The target is the CRISPR-associated endoribonuclease Cas2 from Fibrobacter.

Target sequence (residues named without a prefix): MKYLVAFDISNSRRRGRMVKLCLATGFRVQKSVFESFLDSVQVASFENEAEKIIDPDTDSVRLYPIDARADEGVRIVGCGKRIENPAFKVL

Starting antibody Fv (heavy chain H: and light chain L:, each numbered sequentially): VH: EVQLVESGGGLVQPGGSLRLSCAASEFIFSEYPMSWVRQAPGKGLEWVSVIAAKGPTKYADSVKGRFTISRDNSKNTLYLQMNSLRAEDTGVYYCARLDVSYFDYWGQGTLVTVSS VL: DIQMTQSPSSLSASVGDRVTITCQASQDIDDLLNWYQQKPGKAPKLLIFDANTLQTGVPSRFSASGSGTDFTFTISSLQPEDIATYYCHQGLRMPLTFGQGTRLEIK

This is the structural model for those sequences.
């Protein structure tokens, strides 16, 4: 299943370790946002490893499950890219 | 020191197929994303594909649907299956290790020539 | 896709000269900009990552700076062994794009 993994980690060393963890199962889409591909066992493993990396007093990691319907509805706005409008695709 | 050794390049006709291999040693291969980067003769570097340590893949638009990246972590080997080859696919293909955001180690490259 | 534009495309300089190469990203890539050296007939070699961090074993005459969209690579005193093509590369998002390269020659 696809997950959007977003983290807020100010310490450079811990942030680098989190990026390395995310790159095992996915790819970066924003500086601190990854699309990761995890089954239920891999989600549990990811959470366990993330707990070893973060400082729970200052850091956070969020995993948002993205099912097939949600993934098809993703809209992207950015420099040099066309905006895909889901209304055109639904018509 | 990290070592990456590519093989499987050669001369092939347009529409043909070729499979590249990259033998990795001196690091824990299963922990790193791996990539193919190519260079046409006299041209710059072009990213081709990446495979995450645990299997997810991405491709450049120019090769999507024709090329397949894969890995065998038990053999420390990265692969690139190239189908429906075109003249513009001609170049040196490098195996590279991705560490966070950069390619820290590169193989020597293997030459692929697509020509009638 | 993030486009990377290097300047100049080629350049000749004398031993001992200060050499400067620039790289511009079409989008903000923060500090995720890397520099590679490729000597004739050889594979690329990482010199500088994350805008300004030297890779282990890289001579101190190499340096770089920048953030956002504008980046600079400098050789403080050019040596004969620095004849190469230099590439910038963004590590933020797929496709991981390179600049077109800067060919450096010694006069």
């Amino acid at each position: 299943m696809k997950y959007l993994v977003a983290f807020d980690i100010s310490n450079s060393r811990r942030r680098g370790r989190m990026v390395k963890l995310c790159l095992a199962t996915g790819f970066r889409v924003q500086k601190s946002v990854f699309e990761s591909f995890l089954d239920s066992v891999q989600v549990a493993s990811f959470e366990n490893e993330a707990e070893k990396i973060i400082d729970p007093d200052t850091d956070s990691v969020r995993l948002y499950p993205i099912d097939a319907r949600a993934d098809e509805g993703v809209r992207i706005v950015g420099c040099g890219k066309r905006i895909e409008n889901p209304a055109f695709k639904v018509l | 020191e990290v070592q990456l050794v590519e093989s499987g390049g050669g001369l092939v006709q347009p529409g043909g197929s070729l499979r590249l291999s990259c033998a990795a040693s001196e690091f824990i291969f299963s922990e790193y994303p791996m990539s193919w980067v190519r260079q046409a003769p006299g041209k710059g570097l072009e990213w081709v594909s990446v495979i995450a340590a645990k299997g997810p893949t991405k491709y450049a638009d120019s090769v999507k649907g024709r090329f397949t990246i894969s890995r065998d972590n038990s053999k420390n080997t990265l692969y690139l299956q190239m189908n429906s080859l075109r003249a513009e696919d001609t170049g040196v293909y490098y195996c590279a290790r991705l560490d966070v955001s950069y390619f820290d180690y590169w193989g020597q490259g293997t030459l692929v020539t697509v020509s009638s | 896709d993030i486009q990377m534009t290097q300047s100049p495309s080629s350049l000749s300089a004398s031993v001992g000269d200060r050499v400067t190469i620039t790289c511009q990203a079409s989008q903000d890539i923060d500090d995720l900009l890397n520099w590679y050296q490729q000597k004739p007939g050889k594979a690329p070699k990482l010199l500088i990552f994350d805008a300004n961090t030297l890779q282990t074993g890289v001579p101190s005459r190499f340096s770089a700076s920048g953030s956002g969209t504008d980046f600079t690579f400098t050789i403080s005193s050019l040596q004969p062994e620095d004849i190469a093509t230099y590439y910038c590369h963004q590590g933020l998002r797929m496709p991981l794009t390179f600049g077109q390269g800067t060919r450096l020659e010694i006069k």

All structures and binding effects here are computed predictions that would need checking in the lab.

## Mutant 1: H:Pro56Arg/L:Asp30Glu/L:Arg93Ile

Q: H:Pro56 in CDR-H2 rests against Thr25, Phe27 and Phe37, L:Asp30 in CDR-L1 forms a salt bridge with Lys31, and L:Arg93 in CDR-L3 touches Val29. What happens when all three change?

A: The mutant is predicted to bind worse, so the starting design stays. It cannot be placed reliably on the target. Arginine may suit the aromatic patch poorly, but no substitution is tested alone.

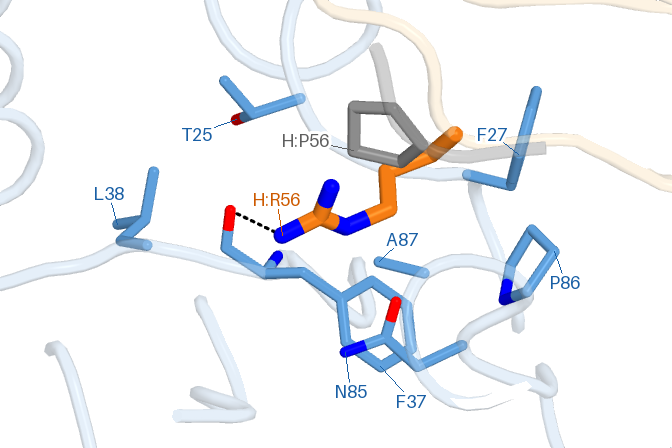
H:Pro56Arg near Thr25, Phe27 and Phe37, with the old side chain gray, the new one orange and target residues blue. Each close-up shows one of several predicted models, with close polar atoms joined by dashes; only those that persist from model to model count as bonds in the text.

## Mutant 2: L:Leu92Pro

Q: L:Leu92 in CDR-L3 lies against Lys31. Can proline take its place?

A: The substitution is predicted to be damaging and is dropped. No dependable binding geometry emerges, perhaps because proline constrains the loop's backbone.

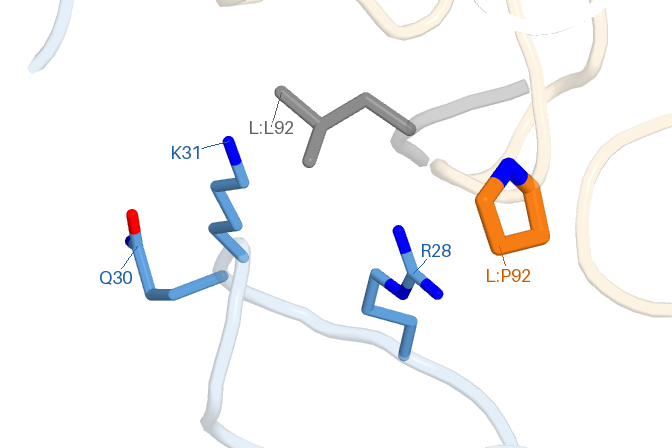
L:Leu92Pro overlaid on the earlier pose, near Arg28, Gln30 and Lys31.

## Mutant 3: H:Ala53Thr/H:Lys54Leu/L:Leu96Trp

Q: In CDR-H2, H:Ala53 and H:Lys54 both make backbone hydrogen bonds with Ala24, and the lysine also touches Thr25. L:Leu96 in CDR-L3 has no consistent target contact. How does replacing them play out?

A: This mutant is predicted to bind better and becomes the best design so far. H:Thr53 now bonds backbone to backbone with Leu23, H:Leu54 keeps the lysine's contacts, and L:Trp96 finds no steady partner. In CDR-H3, H:Asp99 gains a salt bridge with Lys20, which H:Val100 also reaches, while L:Arg93 leaves Val29. The loops may have settled differently, though no single substitution can take the credit.

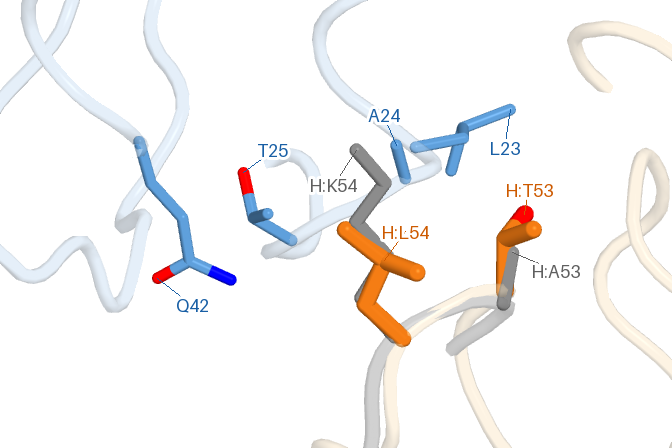
H:Ala53Thr/H:Lys54Leu beside Leu23, Ala24 and Thr25.

## Mutant 4: H:Pro56Val

Q: H:Pro56 now touches Thr25 and Phe37. What does valine, of similar size, do here?

A: It is predicted to be damaging, and proline stays. Valine keeps both contacts and adds Phe27, so the contacts do not explain the result.

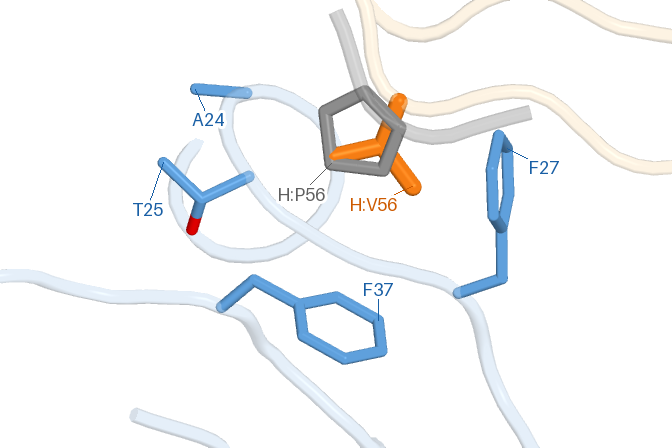
H:Pro56Val with Thr25, Phe27 and Phe37.

## Mutant 5: L:Leu32Gln

Q: L:Leu32 in CDR-L1 only grazes Arg28. What if it becomes a polar glutamine?

A: The mutant is predicted to bind far worse and is discarded. Its placement is uncertain. So light a contact hardly accounts for this; leucine may instead support the surrounding loops.

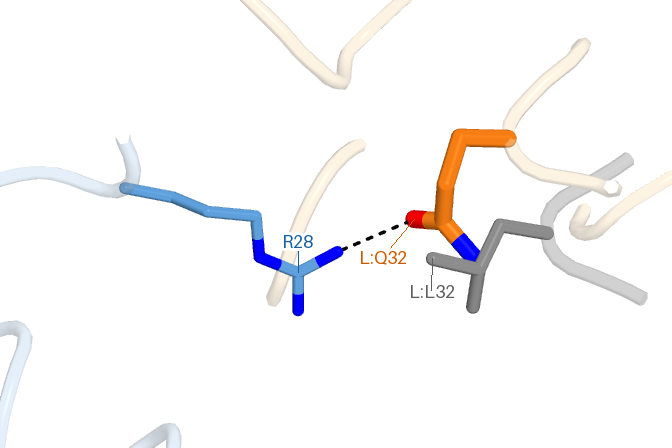
L:Leu32Gln next to Arg28.

## Mutant 6: H:Val100Gln

Q: H:Val100 in CDR-H3 sits against Val19 and Lys20 on a target helix. How does glutamine fare?

A: It is predicted to be advantageous and is carried forward. Glutamine keeps both contacts and adds Gly16, probably because its longer side chain reaches further along the helix.

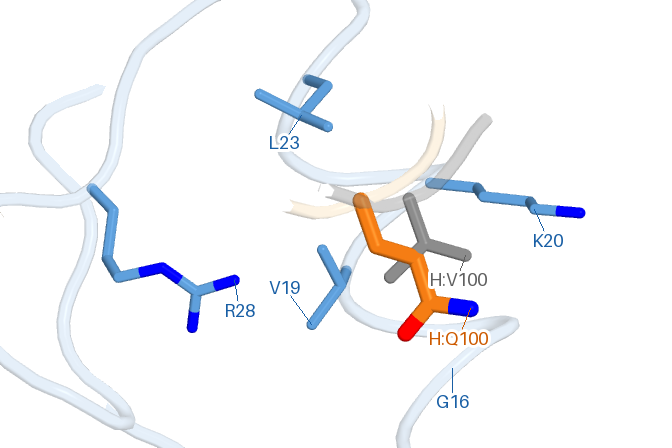
H:Val100Gln with Gly16, Val19 and Lys20.

## Mutant 7: H:Lys58Gln

Q: H:Lys58 in CDR-H2 leans on Phe27. What follows from a neutral glutamine?

A: The mutant is predicted to bind better, making it the best design so far. Glutamine touches Ile83 as well as Phe27, and an uncharged side chain plausibly suits these nonpolar neighbors.

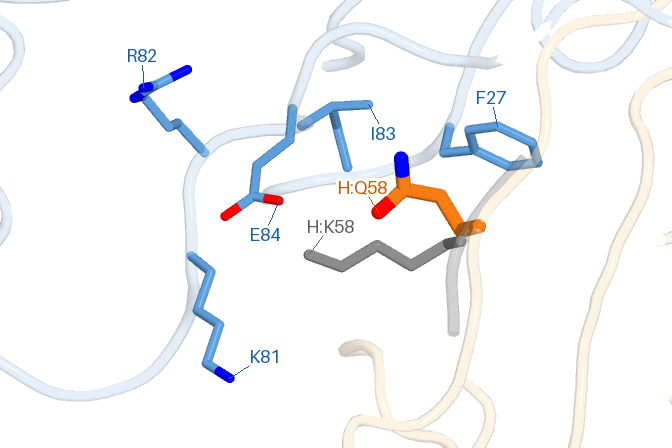
H:Lys58Gln near Phe27, Ile83 and Glu84.

## Mutant 8: H:Pro33Leu

Q: H:Pro33 in CDR-H1 contacts Leu23. What about a larger hydrophobic residue?

A: Leucine is predicted to be highly damaging and is rejected. The antibody finds no convincing position, suggesting that this site needs proline's compactness or rigidity.

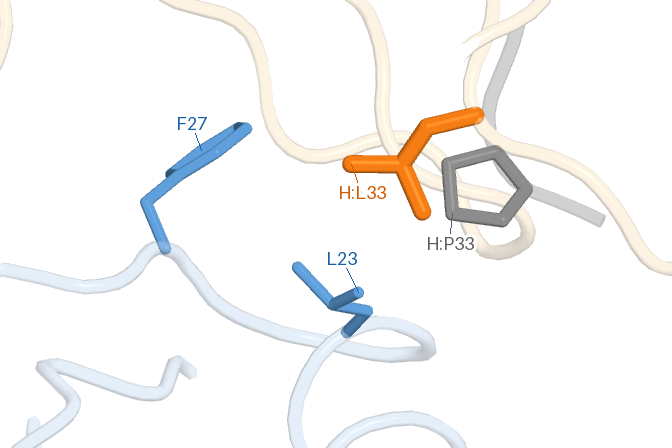
H:Pro33Leu beside Leu23 and Phe27.

## Mutant 9: H:Leu98Asn

Q: H:Leu98 in CDR-H3 also meets Leu23. Can asparagine serve here?

A: This mutant is predicted to bind worse, so leucine remains. Asparagine makes no lasting target contact, although L:Leu92 picks up Gln30. Losing the hydrophobic pairing is the likely cost.

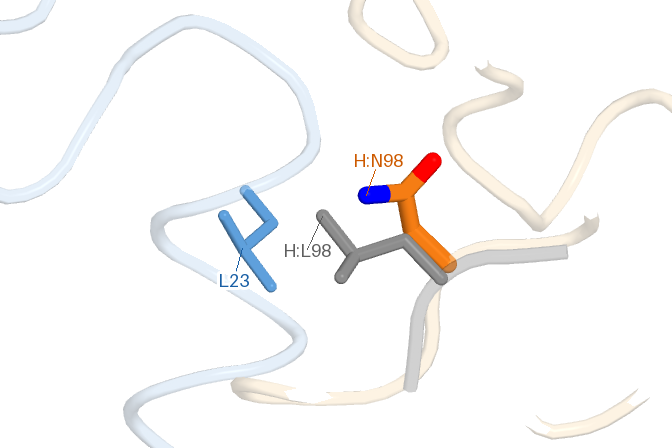
H:Leu98Asn next to Leu23.

## Mutant 10: H:Pro33Phe/L:Arg93Leu

Q: H:Pro33 touches Leu23, while L:Arg93 now hydrogen-bonds to the Val29 backbone and contacts Cys79. What do two hydrophobic replacements bring?

A: The pair is predicted to be severely damaging and is not kept. The antibody shifts: H:Phe33 lies along Ala24 through Phe27, L:Leu93 only skims Arg28 and Val29, and the CDR-H2 backbone bonds to Leu23 and Ala24 vanish, though one forms with Glu84. Together with mutant 8, this suggests that bulk fits poorly at H:33.

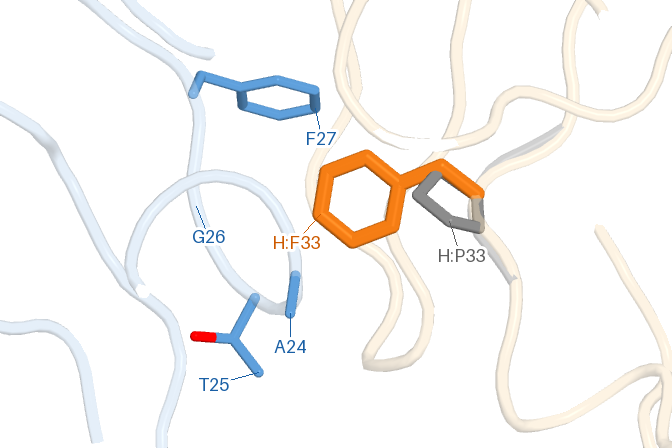
H:Pro33Phe near Ala24 through Phe27, with the old binder overlaid on the new pose.

## Mutant 11: H:Pro56Tyr

Q: H:Pro56 currently sits among Thr25, Phe27, Phe37, Pro86 and Phe88. How does an aromatic ring do in this company?

A: The mutant is predicted to bind much worse and is set aside. Tyrosine hydrogen-bonds to the Glu84 backbone and reaches Gly26 and Ile83, but loses Phe37 and Phe88. H:Thr53 trades its Leu23 bond for one to Ala24, so the ring may be displacing the loop.

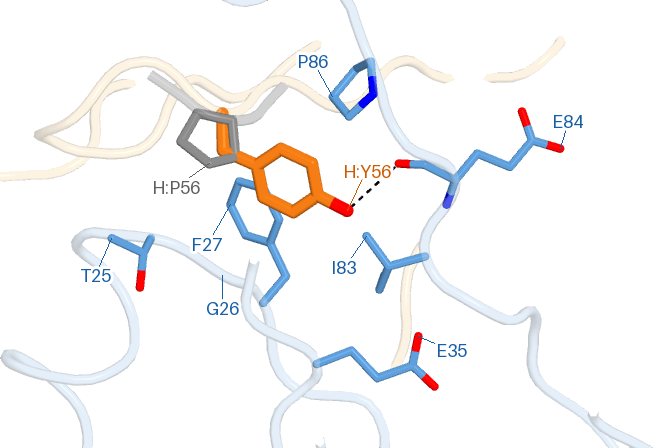
H:Pro56Tyr with Phe27, Ile83, Glu84 and Pro86.

## Mutant 12: H:Thr53Ile/H:Pro56Trp/L:Arg93Trp

Q: H:Thr53 bonds to Leu23, H:Pro56 occupies the Phe27 patch, and L:Arg93 meets Val29 and Cys79. What comes of an isoleucine and two tryptophans?

A: Together they are predicted to be very damaging, and none is retained. H:Trp56 still touches Phe27 and Phe37, and L:Trp93 contacts Gln30, Cys79 and Gly80. However, the hydrogen bonds to Leu23 and Val29 disappear, as does the H:Leu98 contact with Leu23. Crowding is a possible cause.

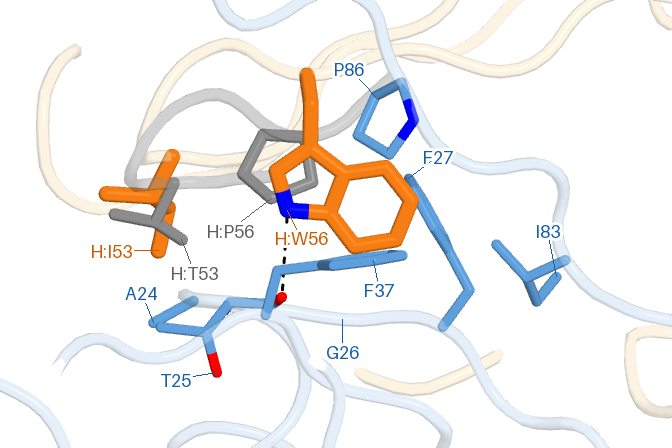
H:Thr53Ile/H:Pro56Trp near Ala24, Phe27, Phe37 and Pro86.

## Mutant 13: H:Gly55Lys/L:Asp30Asn/L:Leu92His

Q: H:Gly55 in CDR-H2 brushes Ala24 and Ala87 through Val90, while L:Asp30 and L:Leu92 touch Lys31. What is the effect of changing all three?

A: The mutant is predicted to bind far worse and is dropped. With no trustworthy model of the complex, the cause stays open. Lysine may crowd the turn, or removing an acid near Lys31 may weaken attraction.

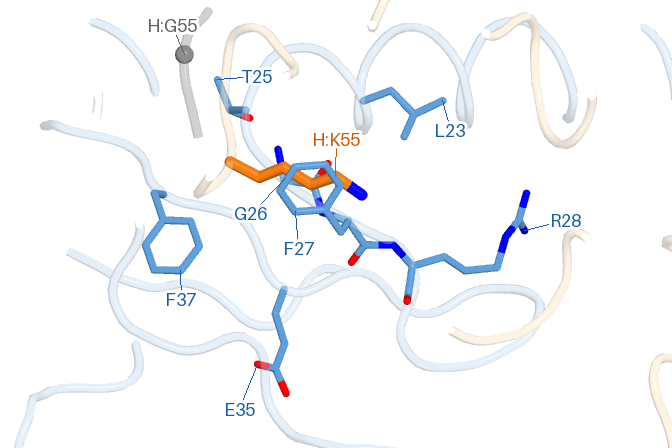
H:Gly55Lys overlaid on the earlier pose, near Thr25, Phe27 and Phe37.

## Mutant 14: H:Leu54Thr/L:Leu92Gly

Q: H:Leu54 covers Ala24 and Thr25, and L:Leu92 touches Lys31. What if both shrink?

A: The pair is predicted to be tolerated, with binding about unchanged, and both leucines stay. H:Thr54 keeps its contacts and adds a hydrogen bond to the Ala24 backbone, while L:Gly92 scarcely reaches Arg28. Bonds to Leu23 and Val29 are lost, so gains and losses may cancel.

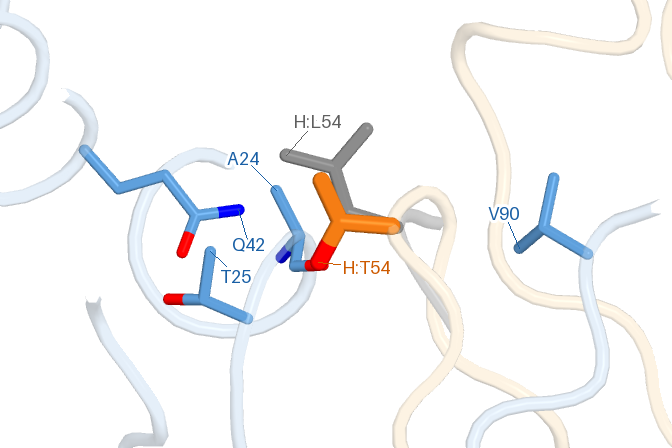
H:Leu54Thr beside Ala24 and Thr25.

## Mutant 15: H:Leu54Gly

Q: H:Leu54 touches Ala24 and Thr25, and its hydrogen bond to Ala24 uses only backbone atoms. What happens without the side chain?

A: Glycine is predicted to be damaging and is not adopted. That bond survives, but the packing goes, and H:Thr53 loses Leu23 and Ala24. A side chain here probably helps seat the loop.

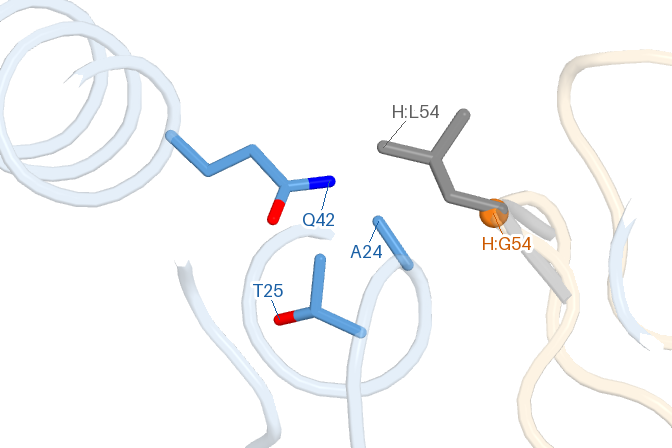
H:Leu54Gly near Ala24, Thr25 and Gln42.

## Mutant 16: H:Pro56Val/L:Arg93Pro

Q: H:Pro56 contacts Thr25, Phe27, Phe37, Pro86 and Phe88, and L:Arg93 holds Val29 and Cys79. How do valine and proline fare together?

A: The mutant is predicted to bind better, and both substitutions are kept. H:Val56 touches Thr25, Phe27, Phe37 and Asn85, while L:Pro93 just grazes Gly80. Framework residue L:Ile2 gains Cys79 and L:Leu92 moves from Lys31 to Gln30, but H:Leu98 loses Leu23 and H:Gln100 loses Gly16. Since valine alone is predicted to be damaging in mutant 4, the gain may reflect proline reshaping CDR-L3, the substitutions adopted in between, or both.

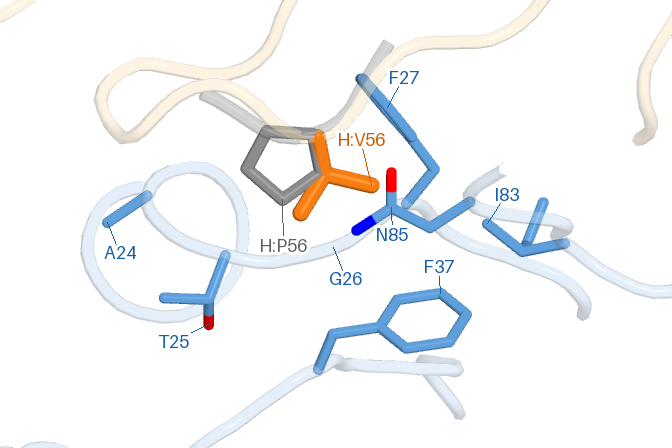
H:Pro56Val with Thr25, Phe27, Phe37 and Asn85.

## What this target wants

Mutant 16 is the best design overall and is predicted to bind far better than the start, with a confidently modelled interface. It carries H:Ala53Thr/H:Lys54Leu/H:Pro56Val/H:Lys58Gln/H:Val100Gln/L:Arg93Pro/L:Leu96Trp.

Final sequence: VH: EVQLVESGGGLVQPGGSLRLSCAASEFIFSEYPMSWVRQAPGKGLEWVSVIATLGVTQYADSVKGRFTISRDNSKNTLYLQMNSLRAEDTGVYYCARLDQSYFDYWGQGTLVTVSS VL: DIQMTQSPSSLSASVGDRVTITCQASQDIDDLLNWYQQKPGKAPKLLIFDANTLQTGVPSRFSASGSGTDFTFTISSLQPEDIATYYCHQGLPMPWTFGQGTRLEIK

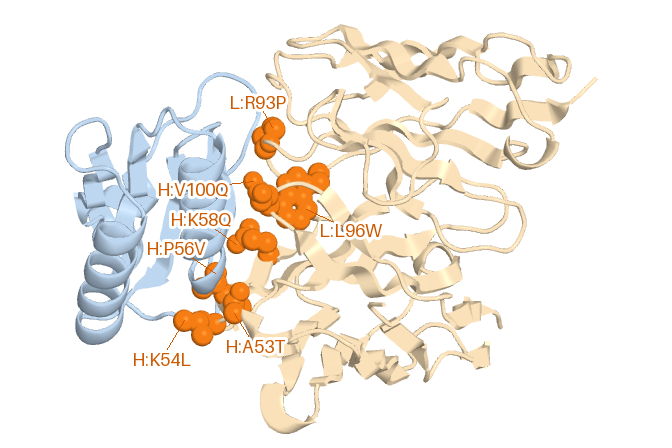
The final complex, with the target pale blue, the binder pale orange and side chains that differ from the start as orange spheres.

The predictions favor a close fit around the target's Leu23 through Phe27. H:Pro33 meets Leu23, H:Thr53 and H:Leu54 supply backbone hydrogen bonds, and H:Val50, H:Ala52 and L:Met94 surround Phe27. They also favor a compact nonpolar residue at H:56, proline or valine depending on context, and neutral glutamines at H:58 and H:100.

Around this core, the model pairs acidic side chains with target lysines: H:Asp99 with Lys20, H:Asp61 with Lys81, and L:Asp30 and L:Asp31 with Lys31.

The predictions argue against bulky residues at H:33 and H:56, glycine at H:54, proline at L:92, and polar replacements for L:Leu32 and H:Leu98.